# Tuning a minibinder against a Photobacterium transposase domain protein

The target was a transposase DDE domain-containing protein from Photobacterium, possibly just one domain of it. The binding site was almost entirely helical, mixing hydrophobic side chains with charged ones, many of them arginines.

Target sequence: MKQAASCYQAFFSAEDRFLNPHIVPGFEPDVIVDFIQSGLTLAGCYQSGTQMPNPLLQELFLRRVFFNLLQAINHRGHSRIFRRVCWDYLHCPLLALKKFYGNSEDGRRRFQRLQREIRQVQHSSGF

Starting minibinder, 76 residues: MSILEFLLSEFNFDEFFKYMEGEFGSRRLGAIALFAALSSLSPEEKKKYYENDGADRPLFKLLDTALDFLRRFIKR

Modelled complex:
């Protein structure tokens, strides 16, 4: 209960910094890693076996981290360094989502859709 | 009409938050209430969405929008 409230506060703060157009040069990895780590931690609060399991919310936060990184990679307003670091860390939420979706037919379909999104962004962004 | 079906088709976020601000003086309360309502959707509704969601993300679009309002109105 109180752990989830703390996780939300950390995630919203990290997301605000990630979305801030005025990131201090050289701090791109710190901002990106903090965003990924806080989001995956928040998703973990809803994992089965915790005090408040909720697979919909777990998926929500994992997907939000993933798609925010994808959006940043494809965003012309970001520096090449910021976009490259986002690309280099994209596997973190992707692997967490692979584990979450598992091997069911539905899970594989959802994961394959994420892989298609990556290919579309790779094509449009040049990475 | 289910809550999810209403939220996907007829719900207007801007009018909802205008109403909450006018009636209760609080967009923040509106954001908390909306996210809480979405998080309490029945397991059956959530399961059907998971089973029938092909290429579309309407539920996650709704949830992301609600979360954006929560972040915007509750951060300090």
């Amino acid at each position: 209960m109180k752990q989830a409230a703390s996780c939300y506060q950390a995630f919203f703060s990290a997301e605000d910094r990630f979305l801030n157009p005025h990131i201090v040069p050289g701090f791109e990895p710190d901002v990106i890693v903090d965003f990924i780590q806080s989001g995956l931690t928040l998703a973990g609060c809803y994992q089965s076996g915790t005090q408040m399991p909720n697979p919909l919310l777990q998926e929500l936060f994992l997907r939000r981290v993933f798609f925010n990184l994808l959006q940043a990679i494809n965003h012309r307003g970001h520096s090449r360094i910021f976009r490259r670091v986002c690309w280099d860390y994209l596997h973190c939420p992707l692997l967490a989502l692979k584990k979450f979706y598992g091997n069911s037919e539905d899970g594989r379909r959802r994961f394959q859709r994420l892989q298609r999104e990556i290919r579309q962004v790779q094509h449009s962004s040049g990475f | 009409m289910s809550i999810l079906e209403f939220l996907l088709s007829e719900f207007n976020f801007d009018e909802f938050f205008k109403y909450m601000e006018g009636e209760f003086g609080s967009r923040r309360l509106g954001a908390i209430a909306l996210f809480a309502a979405l998080s309490s959707l029945s397991p059956e509704e959530k399961k059907k969405y998971y089973e029938n969601d092909g290429a579309d993300r309407p539920l996650f679009k709704l949830l992301d929008t609600a979360l954006d309002f929560l972040r915007r109105f509750i951060k300090r």

Every structure and effect on binding described here came from computation, not experiment. Each candidate added substitutions to the working design, the best binder so far, and was compared with it.

## S39H

With S39H, the binder was expected to bind far less tightly. Its S39, in helix 3, had rested against target L57, and the candidate had no reliable pose. Histidine may have been too bulky there.

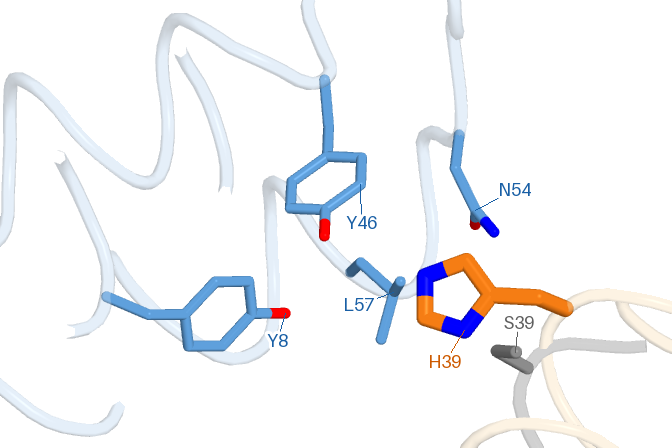
S39H overlaid on the earlier pose near target N54 and L57, with the old side chain gray, the new one orange and target residues blue. Throughout, dashed lines are the polar contacts of just the one model drawn; some don't hold up in repeat predictions, and the text doesn't count them.

## K46Y/F60K

Had the binder taken on K46Y/F60K, the predicted result would have been a large loss of binding. Its K46, in helix 4, had touched target L56, while F60, in helix 5, had covered target L56, E59, L60 and R63. No convincing complex emerged, and neither substitution could be blamed separately.

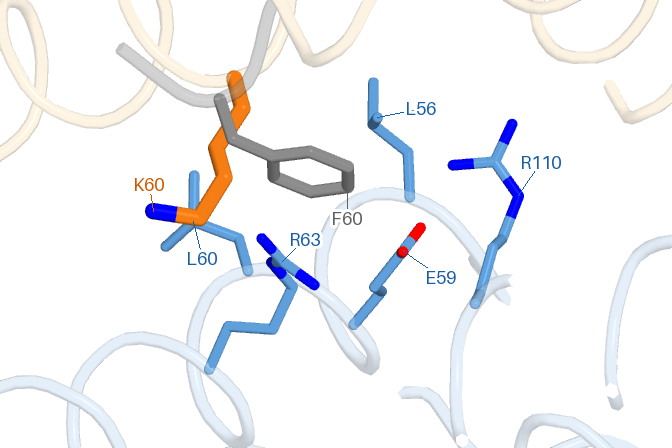
F60K near target L56, E59, L60 and R63.

## S39H/L67I

Modeling suggested that, upon S39H/L67I, the binder lost much of its affinity. Its L67, in helix 5, had nestled against target F12, F61 and R64. The pose became uncertain, but S39H alone had done that, so this revealed little about isoleucine.

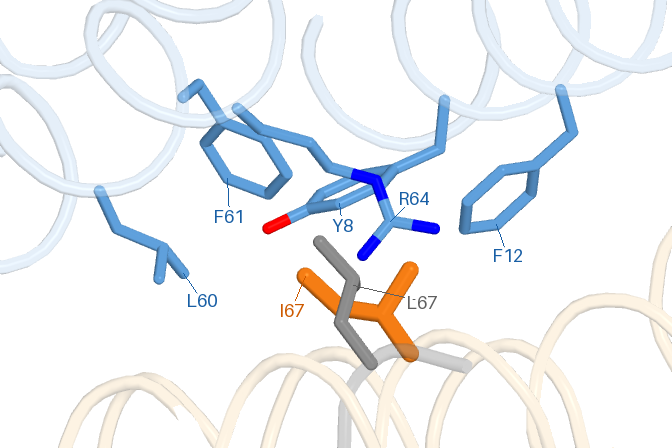
L67I near target F12, F61 and R64.

## D56Y/F60K

With D56Y/F60K, binding was expected to be much weaker. Binder D56, in helix 5, had only grazed target R113, and the candidate's placement was unreliable. Suspicion fell on F60K, which had now featured in two steep declines.

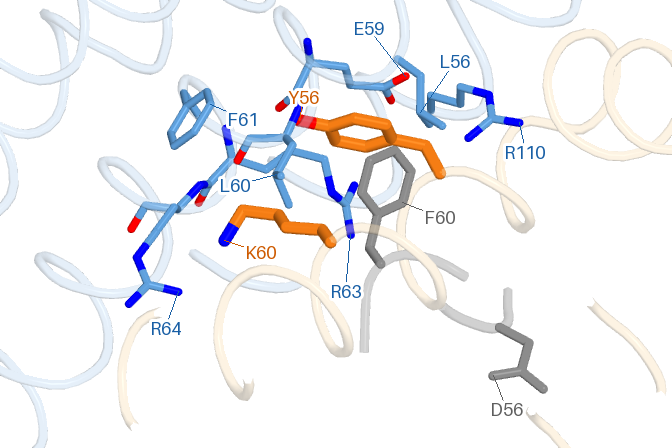
D56Y/F60K overlaid on the earlier pose near target L56, E59 and R63.

## F35G/L67I

Adopting F35G/L67I would have meant a large predicted loss of binding. Binder F35, in helix 3, had lain against target Y8, L57 and L60. Glycine removes that ring and tends to destabilize helices, though L67I could also have contributed. No dependable pose remained.

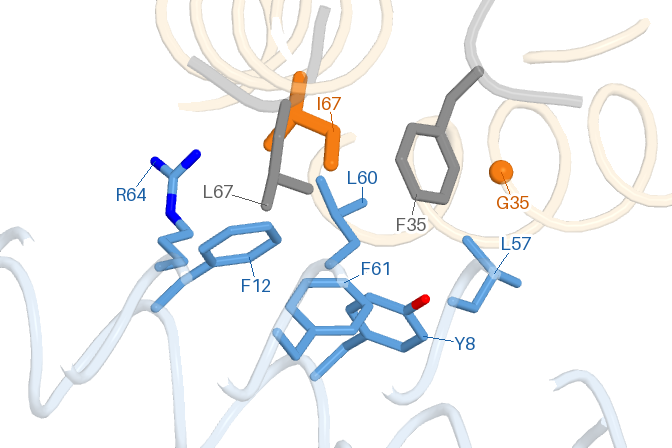
F35G/L67I near target Y8, F12, L57 and F61.

## F60K/L63M

Modeling suggested that F60K/L63M cost the binder much of its affinity. Its L63, in helix 5, had shared target L56 and L60 with F60. Methionine kept position 63 hydrophobic, but the complex was uncertain and its effect could not be separated from the lysine's.

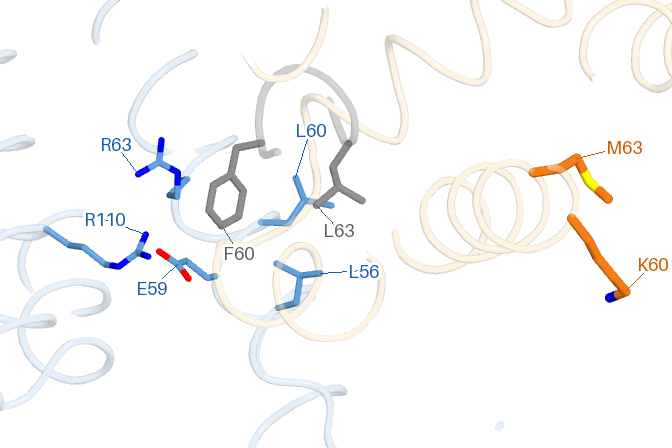
F60K/L63M overlaid on the earlier pose near target L56 and L60.

## A55S/D64Y

With A55S/D64Y, both in helix 5, the binder was expected to bind less tightly. The backbone of its A55 had hydrogen-bonded to target R113, whereas serine made no lasting contact. D64 had formed a salt bridge with target R64; tyrosine instead leaned on target L60 and R64 and hydrogen-bonded to their backbone.

Binder Y50 also lost its hold on target E59 and R110. The new contacts apparently did not repay these losses.

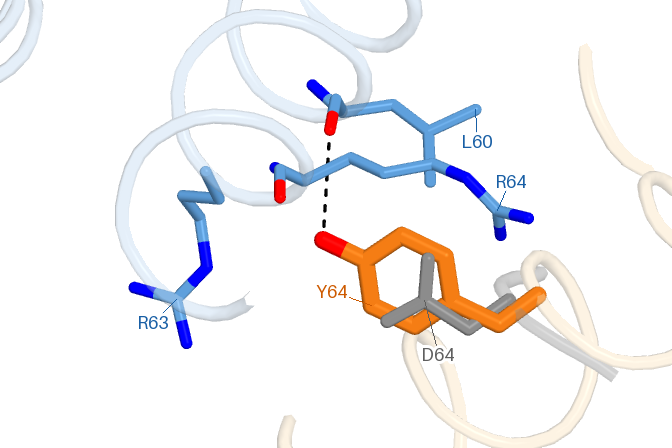
D64Y near target L60, R63 and R64.

## Y50K/L70Q

Had the binder taken on Y50K/L70Q, predicted binding would have dropped sharply. Its Y50, in helix 4, had combined packing against target L56 and R110 with hydrogen bonds to E59 and R110. L70, in helix 5, had touched target F12. Both substitutions gave up hydrophobic surface, perhaps explaining why no clear pose was found.

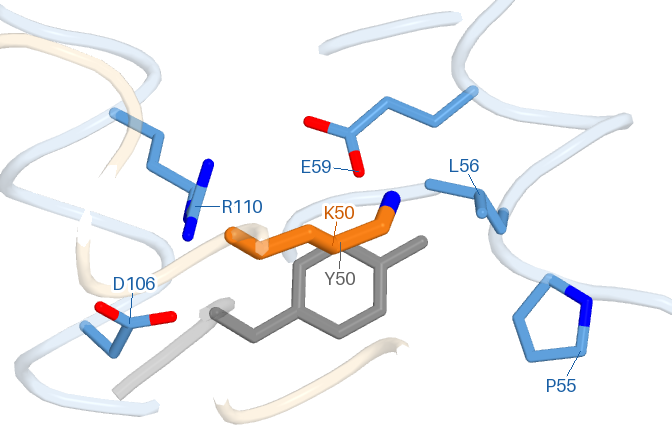
Y50K overlaid on the earlier pose near target L56, E59 and R110.

## L59I/F60M

Modeling suggested that, upon L59I/F60M, the binder lost affinity. These neighbors in helix 5 had both contacted target L56. The replacements were still hydrophobic, so shape may have mattered, but the pose was too uncertain to say.

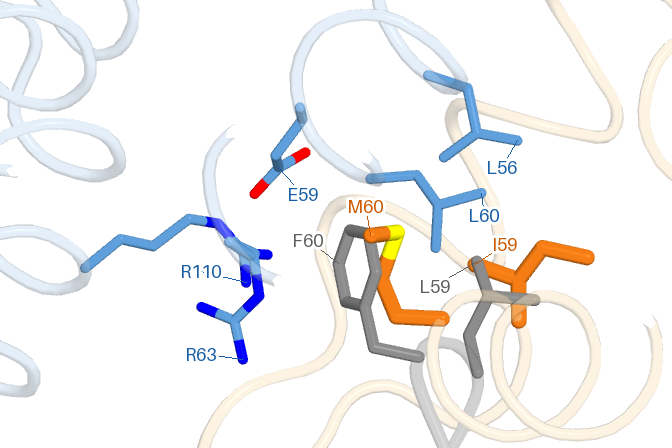
L59I/F60M near target L56, E59 and L60.

## L63R/L67F

With L63R/L67F, the binder was expected to bind far less tightly, and it had no trustworthy pose. Arginine brought charge to a position facing target L56 and L60, while phenylalanine added bulk beside target F12 and F61. Either could have been responsible.

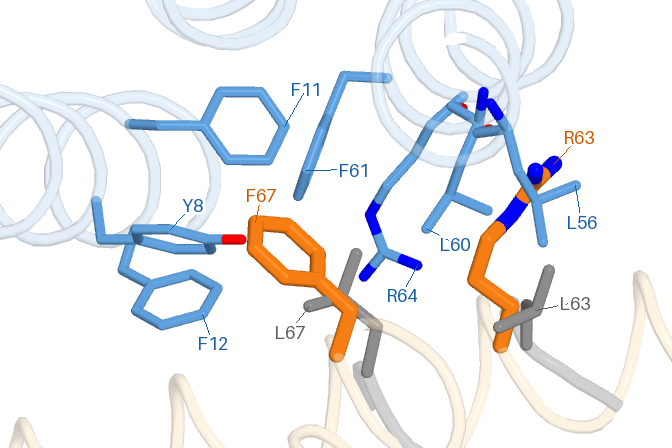
L63R/L67F overlaid on the earlier pose near target F12, L56, L60 and F61.

## F60K

Taking on F60K alone would have brought a large predicted loss of binding, again without a credible pose. Lysine probably suited neither the target's leucines nor its positively charged R63. This substitution was enough to account for the earlier declines that included it, leaving its partners unjudged.

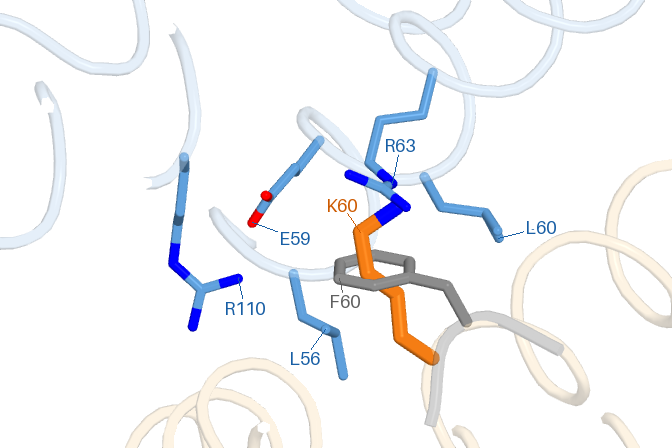
F60K overlaid on the earlier pose near target L56, L60 and R63.

## D56Y/F60L

Modeling suggested that, upon D56Y/F60L, the binder gained affinity. Where aspartate had made little contact, Y56 lay against target E59 and R110 and hydrogen-bonded to E59. The smaller leucine at 60 kept only target R63 from phenylalanine's contacts. Elsewhere, binder D53 gained a salt bridge to target R109, and binder K46 slipped off target L56.

The earlier D56Y/F60K differed only at position 60, so leucine was clearly preferred to lysine there. The gain plausibly came from the tyrosine's new contacts, though neither substitution was tested alone. This candidate replaced the starting binder as the working design.

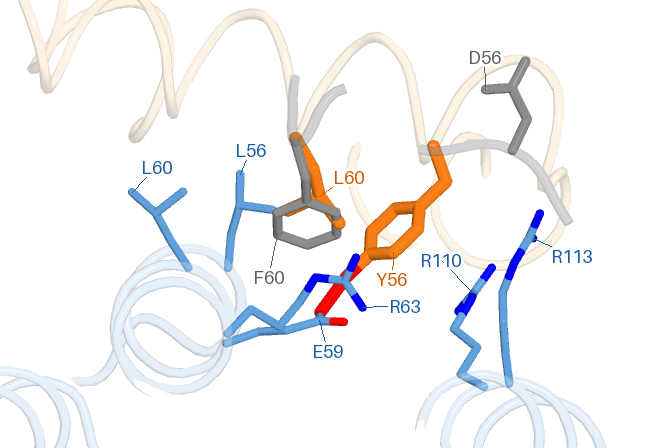
D56Y/F60L near target E59, R63 and R110.

## K46E/E51R

With K46E/E51R, both in helix 4, the binder was expected to bind more tightly. Its K46 had only brushed target N54, and glutamate found no stable partner. Position 51 skimmed target D106 before and after.

These contacts did not explain the gain. New ones appeared elsewhere: binder L41 and Y56 met target L56, and binder D64 added a backbone hydrogen bond with target R64. Both substitutions joined the working design.

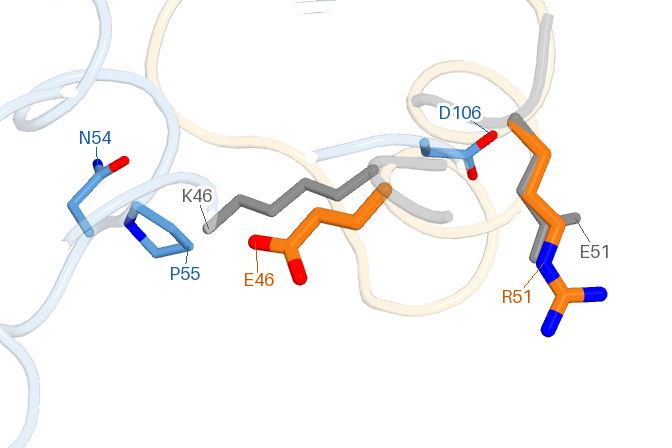
K46E/E51R near target N54, P55 and D106.

## E46Y

Were the binder to take on E46Y, the predicted result would be an improvement in binding. Tyrosine reached target P55 and L56, where glutamate had held nothing, although binder I74 lost contact with target F12. A ring likely suited this nonpolar patch, and the result pointed further to F60K as the problem in K46Y/F60K. E46Y was carried forward.

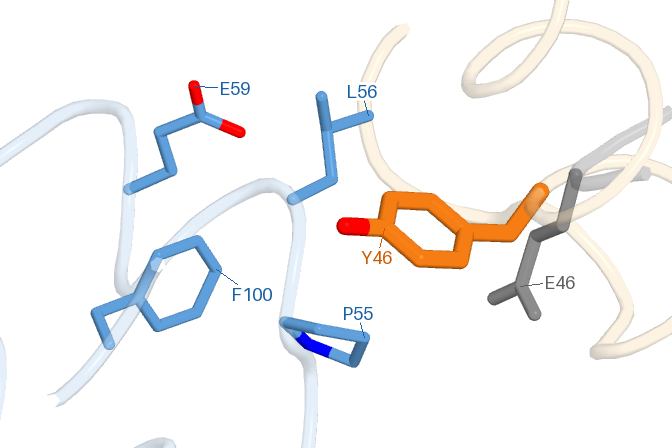
E46Y near target P55, L56, E59 and F100.

## L67I/L70R

Modeling suggested that, upon L67I/L70R, the binder lost much of its affinity. Its two leucines had together covered target Y8, F12, F61 and R64. The candidate changed the shape of one and put a charge at the other, and no reliable pose resulted.

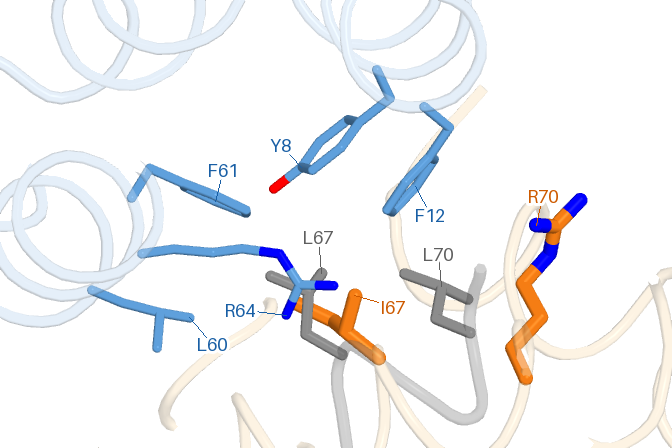
L67I/L70R near target Y8, F12 and F61.

## S42A

With S42A, the binder was expected to bind about as tightly as before. Neither serine nor alanine at this loop position touched the target consistently, so losing the hydroxyl probably mattered little. The working design kept its serine.

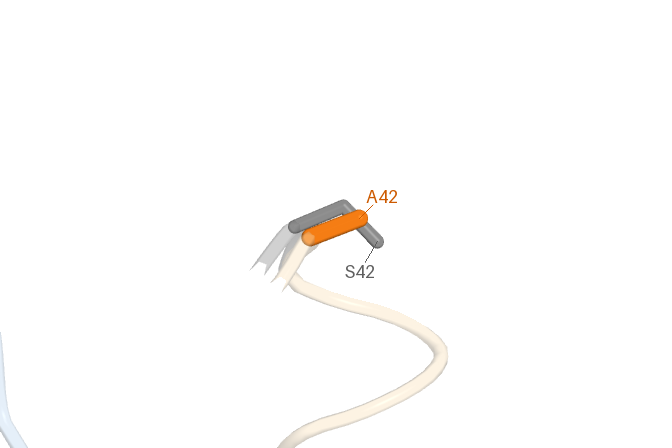
S42A, with no target residue close enough to be drawn.

## L70R

Adopting L70R alone would have caused a large predicted loss of binding. The binder's leucine had sat against target Y8 and F12, and with arginine the pose was uncertain. This aromatic patch seemed to want a nonpolar partner, consistent with the earlier decline involving L70Q.

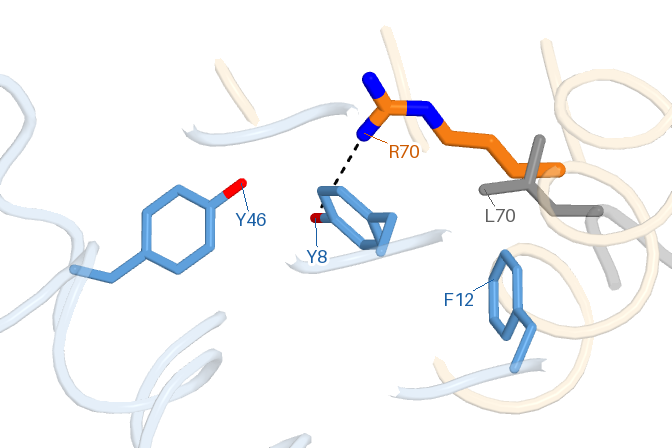
L70R near target Y8 and F12.

## S42A/L67I

Modeling suggested that, upon S42A/L67I, the binder lost much of its affinity. Since S42A alone had been neutral, L67I was the likely cause. Yet isoleucine still touched target F12, F61 and R64, so lost contacts were not the explanation.

Binder R57 did move near the like-charged target R63. Isoleucine also branches closer to the backbone than leucine and may have fitted the helix or the pocket less well.

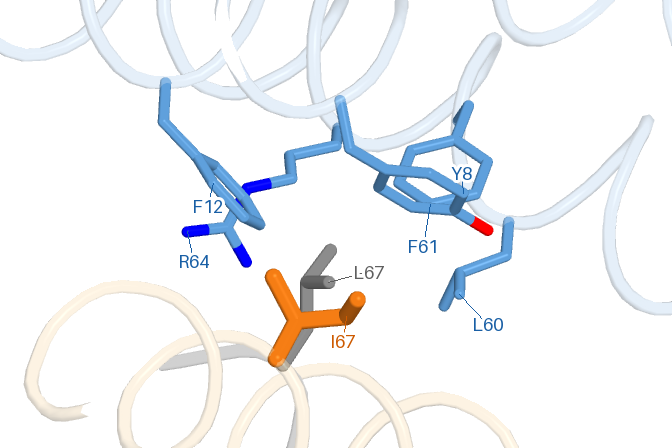
S42A/L67I, showing position 67 near target F12, F61 and R64.

## The final design

The best design was the one completed by E46Y, differing from the start by K46Y/E51R/D56Y/F60L. It was predicted to bind far better than the starting binder, with a confidently modeled interface.

Final sequence: MSILEFLLSEFNFDEFFKYMEGEFGSRRLGAIALFAALSSLSPEEYKKYYRNDGAYRPLLKLLDTALDFLRRFIKR

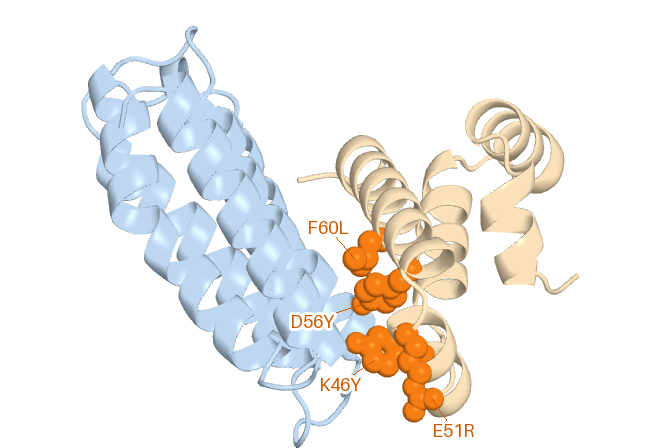
The final complex, with the target pale blue, the binder pale orange and side chains that differ from the start as orange spheres.

## What this target wants

The predictions favored a hydrophobic core centered on binder helix 5. Leucines at 67 and 70 covered the target's aromatic patch of Y8, F12 and F61, while binder F35, L41, L59 and L63 met the target's leucines. Position 60 worked with phenylalanine or, alongside Y56, leucine, and small serine suited position 39.

Tyrosines served well around that core: binder Y46 on target P55 and L56, Y50 on target D106 and R110, and Y56 on target L56, E59 and R110. Salt bridges completed the modeled interface, linking binder D53 to target R109, R110 and R113, binder D64 and D68 to target R64, and binder R71 to target E15 and D16, though none was tested in isolation.

The predictions argued most clearly against lysine at binder position 60, arginine at 70, histidine at 39 and, very likely, isoleucine at 67. Changes at binder F35, Y50, L59, L63 and D64 fared poorly too, but only in pairs, so the case against them was less certain.